The site on this YceI family protein poses a problem of mixed chemistry. A helix displays phenylalanines, methionine and tryptophan among arginines, with both polar and greasy loops nearby, so a binder has to cover hydrophobic surface while accommodating positive charge.

Target: MATYEIDKERSTFSLRFSPSFPGMGAKISGLTGRFDAAVDHDGTIDWDAPFSGAFEMHVEDISLGNRFMTFGARQWLDPRQYDRVTGELLDVEPEGTDGFTSHVRINVKGTEVTMAATGRFDVRTHDDITVHGRSMADPREFGVALPPFLNVMVHVRWRIELNPVP

Starting minibinder, 74 residues: DDFFGDGSSDIGNVSPETLARRRKYFNKLVSLLKNGNLVPFFKLLTEVAEDDSDGQDPKEFAPKLFAFMLLVAN

A model of the two together, with the target as the first chain:
């Protein structure tokens, strides 16, 4: 069992809005967190061992890659009351050779939502792990009121680089 | 592209005039979108994309800004 921390500088999230607005999106940075997994020295994952993890983005550290959009996102998140977005890994199940499915509990502005996520572990060594994947969010679950004629889902894609913690 | 640019400079050196302009435009875009005033909304959206694209081509940035406004205006 080893503990890993997210490499904030090398990890990214991206958002896309579909089906109504294909090709539109944003890139978000600022993710930190820790994960526990059993990975042997050769980089083999023990799927029978427990997985755990928690992550967060401090609102003041969130970057959408544009100063106007970053300002607007921070204002929407209401940082005087909610200084961070948080998440907790609930489960991980293997899917195929290096793939997985999982559920995460996300807290945004005090609203808790459980989201499904799918992805892959790229384990080159026990010290060199990348996790990439996707999830999809209905913005209405987070309190966003969309006109009923708009069909908008937020597609999240992520690439997380993990550093071992001694 | 430089999405967040010089974040530490933004925190320490943003002028009151820049903050005021950013807040004014954001609040006006929110108001126009919420009220369904779409022609003035897209006009202002285009002006913001010209002024605040952070070096992105405004034509490429404007759709991203629109999608963003849909998420944060409500």
């Amino acid at each position: 069992m080893a503990t890993y921390e997210i490499d904030k500088e090398r990890s990214t999230f991206s958002l896309r809005f579909s089906p109504s607005f294909p090709g539109m999106g944003a890139k978000i940075s600022g993710l930190t967190g820790r994960f526990d997994a059993a990975v042997d020295h050769d980089g083999t994952i023990d799927w029978d061992a427990p997985f755990s993890g928690a992550f967060e983005m401090h609102v003041e550290d969130i970057s959408l890659g544009n100063r106007f959009m970053t300002f607007g996102a921070r204002q929407w998140l209401d940082p005087r009351q909610y200084d961070r977005v948080t998440g907790e890994l609930l489960d991980v199940e293997p899917e195929g050779t290096d793939g997985f499915t999982s559920h995460v509990r996300i807290n945004v502005k005090g609203t808790e939502v459980t989201m499904a996520a799918t992805g892959r572990f790229d384990v080159r060594t026990h010290d060199d792990i990348t996790v990439h994947g996707r999830s999809m969010a209905d913005p209405r679950e987070f309190g966003v009121a969309l006109p009923p004629f708009l069909n908008v889902m937020v597609h999240v894609r992520w690439r997380i680089e993990l550093n071992p913690v001694p | 592209d430089d999405f967040f640019g010089d974040g530490s400079s933004d925190i320490g050196n943003v002028s009151p005039e820049t903050l005021a302009r950013r807040r004014k435009y954001f609040n006006k875009l929110v108001s126009l979108l919420k009220n369904g005033n779409l022609v003035p909304f897209f006009k202002l959206l285009t002006e913001v994309a010209e002024d605040d694209s952070d070096g992105q081509d405004p034509k490429e940035f404007a759709p991203k800004l629109f999608a963003f406004m849909l998420l944060v205006a409500n």

All structures and binding effects described here were computed, not measured.

## Mutant 1: R22F, D52E

With R22F and D52E installed, the binder was predicted to be far inferior. Binder R22 had lain against target R67, F68 and F71, despite the like charge of R67, while binder D52 made a backbone hydrogen bond to target N66. No reliable pose emerged to show which mutation was responsible.

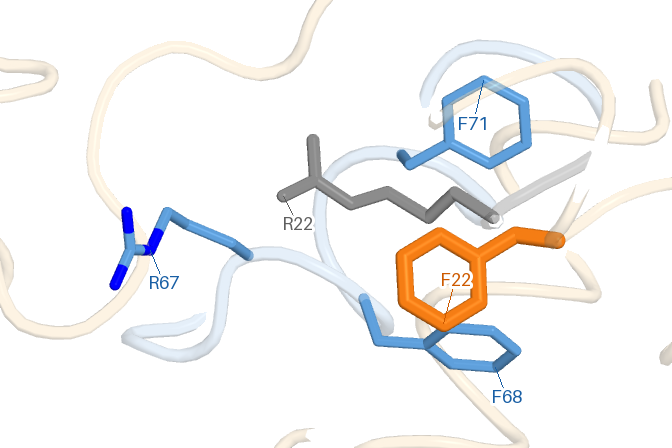
R22F overlaid on the earlier pose near target R67, F68 and F71, with the old side chain gray, the new orange and the target blue. Each close-up shows one of several predicted models, with close polar atoms joined by dashes; some don't hold up in repeat predictions, and the text doesn't count them.

## Mutant 2: F4L, K64M, A67D, F68I

With F4L, K64M, A67D and F68I, the binder was expected to bind far less avidly, and could not be placed with confidence. Binder A67 had touched target F17 and M24, and the binder's F68 had covered target L64, M69, G72 and A73. Adding charge and removing a ring plausibly spoiled this hydrophobic patch.

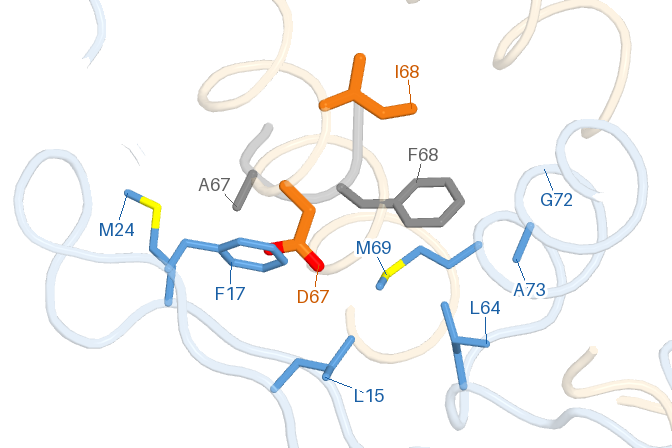
F68I and A67D on the earlier pose, near target F17, M24, L64 and M69.

## Mutant 3: L29V, A67S

L29V with A67S gave a predicted complex far looser than the working design's, with no dependable pose. Valine may have fallen short of target F68, which binder L29 had reached, and serine would have brought a hydroxyl to the nonpolar target F17 and M24.

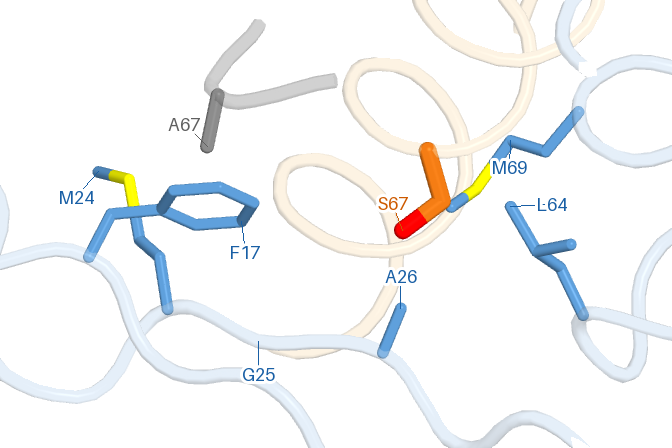
A67S on the earlier pose, near target F17 and M24.

## Mutant 4: S8D, D52S

S8D and D52S improved predicted binding, and both entered the working design. Binder S52 kept the backbone hydrogen bond to target N66 and the contact with target F68, while binder D8 just grazed target R67. Charge attraction may have helped, but the contacts hardly explained the gain.

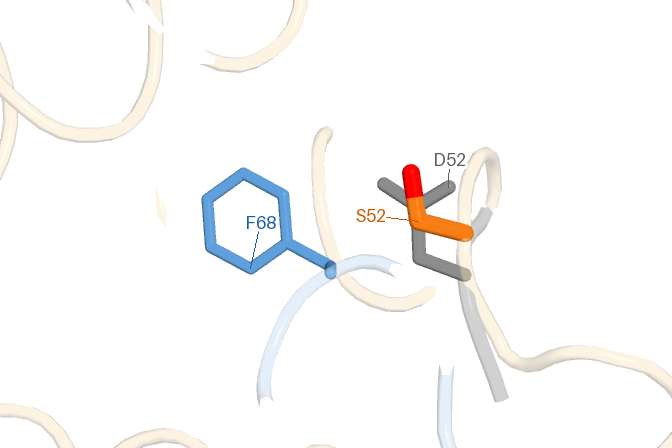
D52S beside target F68.

## Mutant 5: D1S, D54N

Modelled engagement by the D1S, D54N mutant waned sharply. Binder position 1 had no stable contact before or after. Binder D54 had touched target N66 and held target R67 through a salt bridge and a hydrogen bond to its backbone. Asparagine kept none of this, suggesting that the charge anchored the loop.

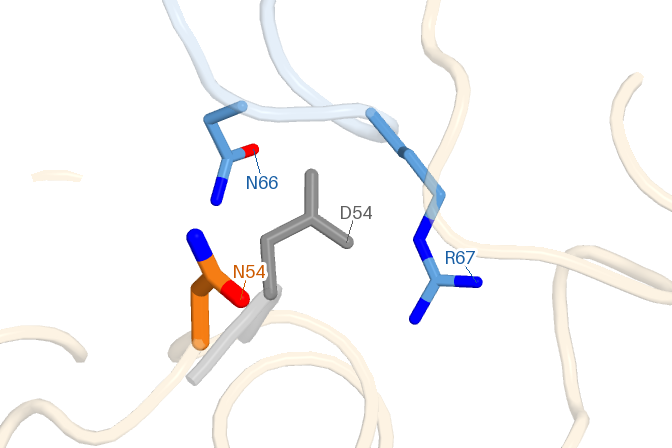
D54N beside target N66 and R67.

## Mutant 6: R22V, V48Q

With R22V and V48Q installed, the binder came out far inferior in prediction, lacking a credible pose. Valine probably could not match the reach of binder R22 to target R67 and F71, and glutamine put a polar amide where binder V48 had met target F68.

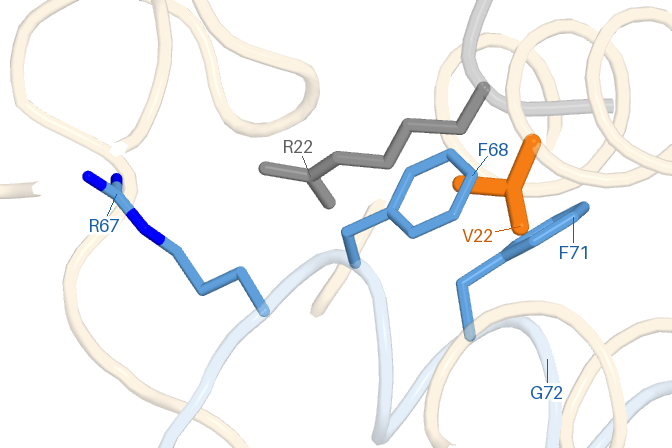
R22V on the earlier pose, near target R67, F68 and F71.

## Mutant 7: R22S, L29F

With R22S and L29F, the binder was predicted to bind far less avidly. Its placement was uncertain, but serine presumably gave up the contacts with target R67 and F71, and a ring at binder position 29 may have crowded target F68.

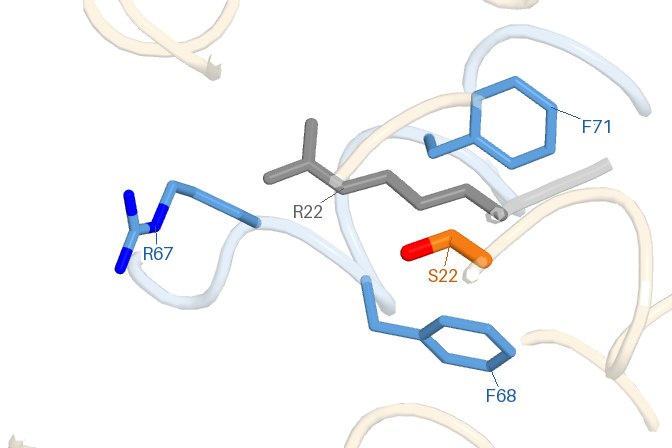
R22S on the earlier pose, near target R67, F68 and F71.

## Mutant 8: D6P, R22Y

D6P with R22Y was computed to bind more tightly than the working design, and replaced it. Binder Y22 lay across target R67, F68 and F71, offering an aromatic face without arginine's like charge. Binder P6 made no lasting contact but may have shaped its loop, since binder F4 gained target G25 and M69, and binder S9 gained target N66. Either mutation could have contributed.

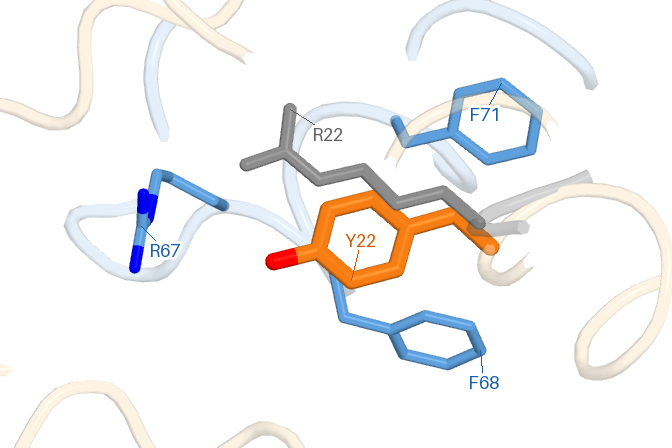
R22Y beside target R67, F68 and F71.

## Mutant 9: D2H, Y22N, R23L, F61L

D2H, Y22N, R23L and F61L greatly weakened predicted binding, leaving no reliable pose. Binder D2 had only brushed target R16, but binder Y22 and R23 had both met target F71, and binder F61 had covered target N66 and M69. Losing the aromatic surface was a plausible cause.

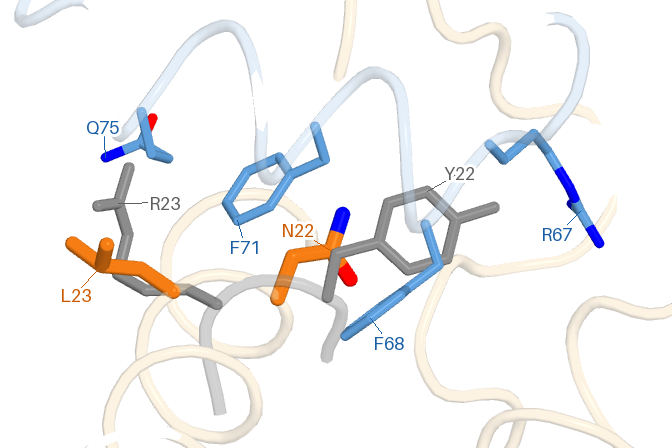
Y22N and R23L near target R67, F68, F71 and Q75.

## Mutant 10: G7S, I11D, D54E, A67E

Predicted engagement by the G7S, I11D, D54E, A67E mutant waned. Binder position 11 traded packing against target F71 and R74 for hydrogen bonds to target S63, T70 and the backbone of G65 and N66. Binder E54 lost the salt bridge to target R67, and binder E67 set a charge against target F21 and M24. The new hydrogen bonds apparently did not repay those costs.

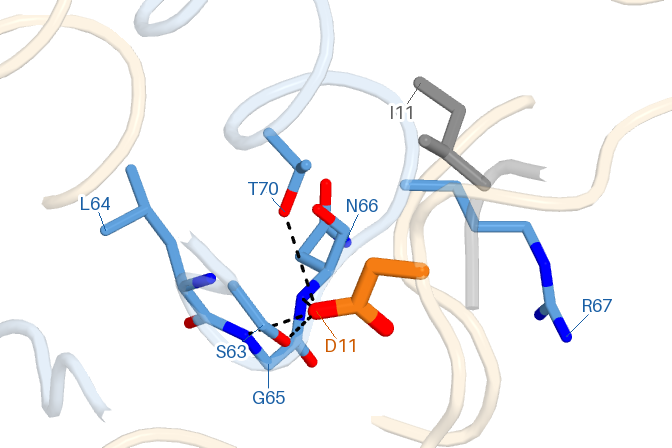
I11D near target S63, G65, N66 and T70, with the old binder overlaid on the new pose.

## Mutant 11: I11L, V30K, L33Y, K34R

With I11L, V30K, L33Y and K34R installed, the binder was predicted to be superior, and it became the working design. Binder L11 kept target F71 and R74 and added R67 and T70. Binder Y33 skimmed target P147, while binder K30 and R34 had no stable contact. Leucine's different branching seemed the likeliest explanation, though it was not tested alone.

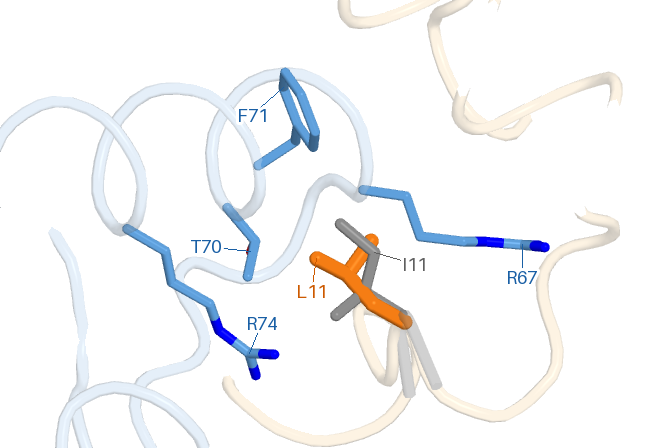
I11L beside target R67, T70, F71 and R74.

## Mutant 12: Y22M, Y25H

With Y22M and Y25H, the binder was expected to bind much as before, and neither was kept. Binder M22 still spanned target R67, F68 and F71, and binder H25 still met target F68. A long, uncharged side chain could apparently stand in for the ring at 22.

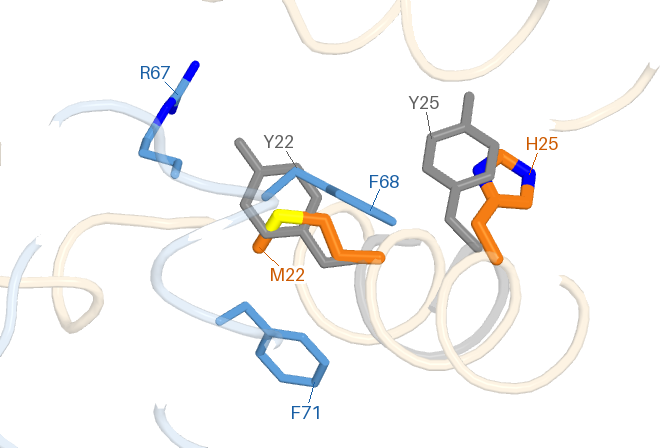
Y22M and Y25H beside target R67, F68 and F71.

## Mutant 13: D10E, D54S, F61H, A67P

D10E, D54S, F61H and A67P made the predicted complex far looser, with no trustworthy pose. Serine removed the charge that paired with target R67, histidine offered a more polar ring to target M69, and proline may have distorted the binder's third helix.

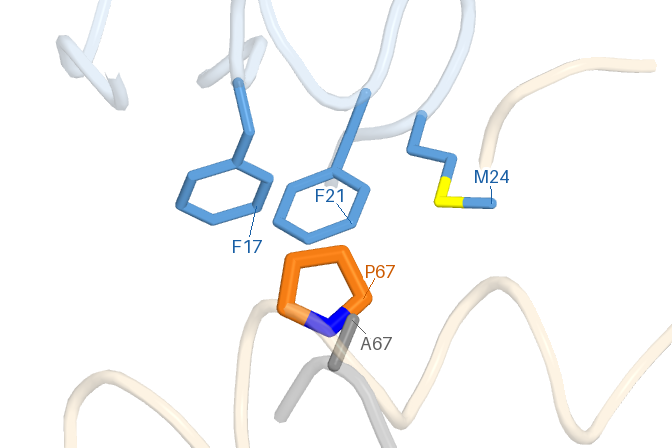
A67P near target F17, F21 and M24.

## Mutant 14: S9G, Y22F

S9G and Y22F had essentially no effect on predicted binding and were not kept. Binder G9 replaced serine's hydrogen bond to target S63 with a backbone bond to target T70. Binder F22 retained tyrosine's contacts, so the hydroxyl looked dispensable. That cast suspicion on D52E in mutant 1, although the surrounding sequence differed.

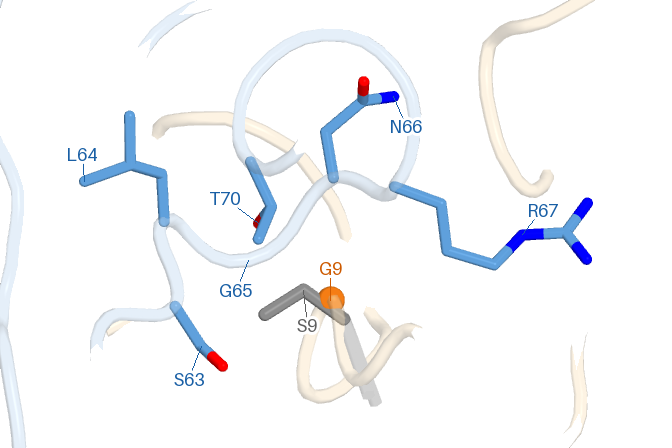
S9G near target S63, G65, N66 and T70.

## Mutant 15: S9A, Y25R

Computed engagement by the S9A, Y25R mutant stayed about the same, and the working design stood. Binder A9 remained against target G65 and N66 without the bond to S63, and binder R25 scarcely reached target F68. A hydrogen bond gained between binder N27 and target Q75 may have compensated.

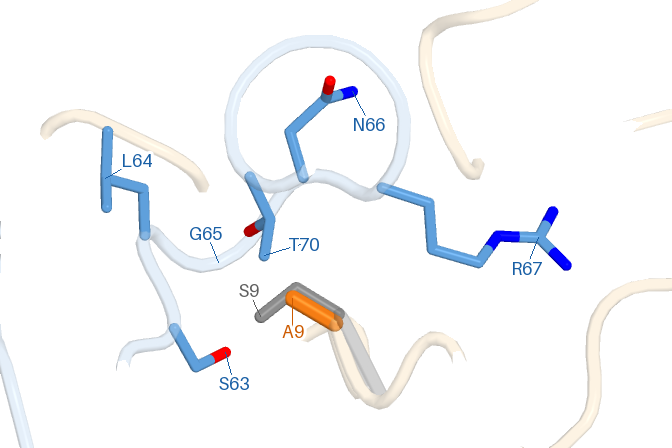
S9A near target S63, G65 and N66.

## Mutant 16: F61T, A67T

With F61T and A67T installed, the binder was predicted to be inferior. Binder T67 added target F17 to its contact with F21, but binder T61 lost target M69 and nearly lost N66. Binder F26 also left target F71, and binder S52 left target F68, suggesting a poorer fit along the target helix.

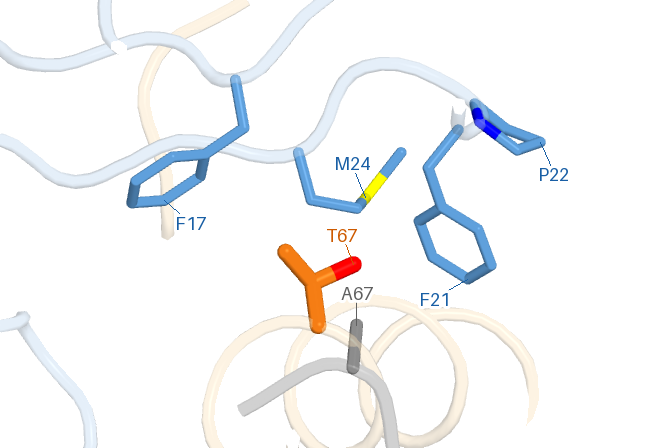
A67T near target F17, F21 and M24.

## Mutant 17: D10E, Y33F, A67Y, V72A

With D10E, Y33F, A67Y and V72A, the binder was expected to bind far less avidly, and no convincing pose emerged. Binder positions 10 and 33 had been marginal. Tyrosine may have been too bulky beside target F21, and alanine too short to replace binder V72 against target W76.

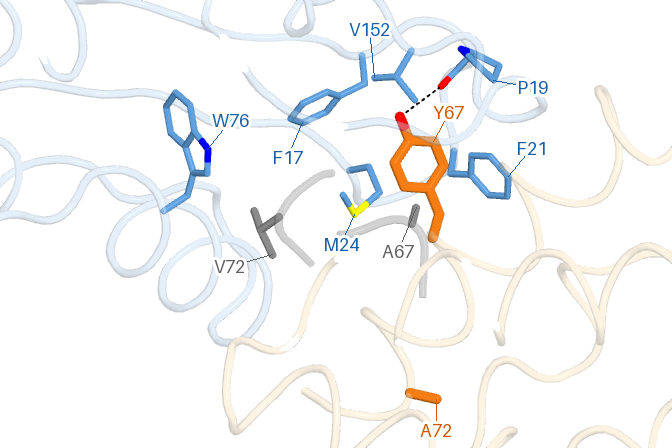
A67Y and V72A near target F17, F21, M24 and W76.

## The final design

The best design was mutant 11, predicted to bind far better than the start. It carried D6P, S8D, I11L, R22Y, V30K, L33Y, K34R and D52S.

Final sequence: DDFFGPGDSDLGNVSPETLARYRKYFNKLKSLYRNGNLVPFFKLLTEVAEDSSDGQDPKEFAPKLFAFMLLVAN

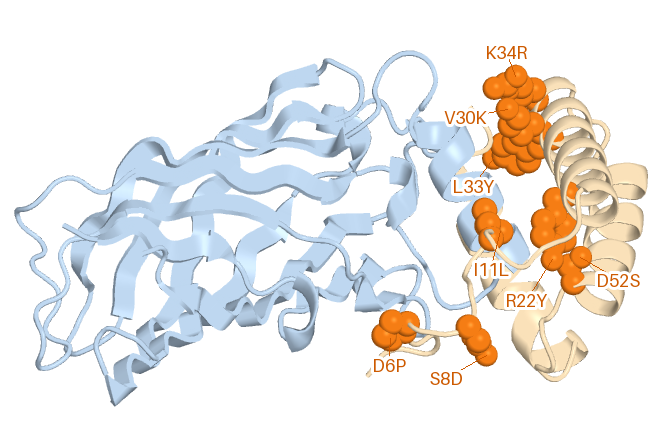
The final complex, with the target pale blue, the binder pale orange and the mutated side chains as orange spheres.

The predictions favored hydrophobic cover for the target helix. Binder Y22, Y25, F26, L29, V48 and L65 surrounded target F68, binder F61 and F68 covered target M69, and binder V72 met target W76. Binder position 22 did best with a large, uncharged side chain (tyrosine, phenylalanine or methionine), and position 11 with leucine, while positions 9 and 25 tolerated change. Target R67 was best partnered by aspartate at binder position 54.

Binder A67, L70 and L71 lay against target F21, and every mutant that replaced that alanine fared worse, though always alongside other mutations. With the same caveat, the predictions argued against short side chains at binder position 22, losing the phenylalanines at 61 and 68, and giving up the salt bridge at 54.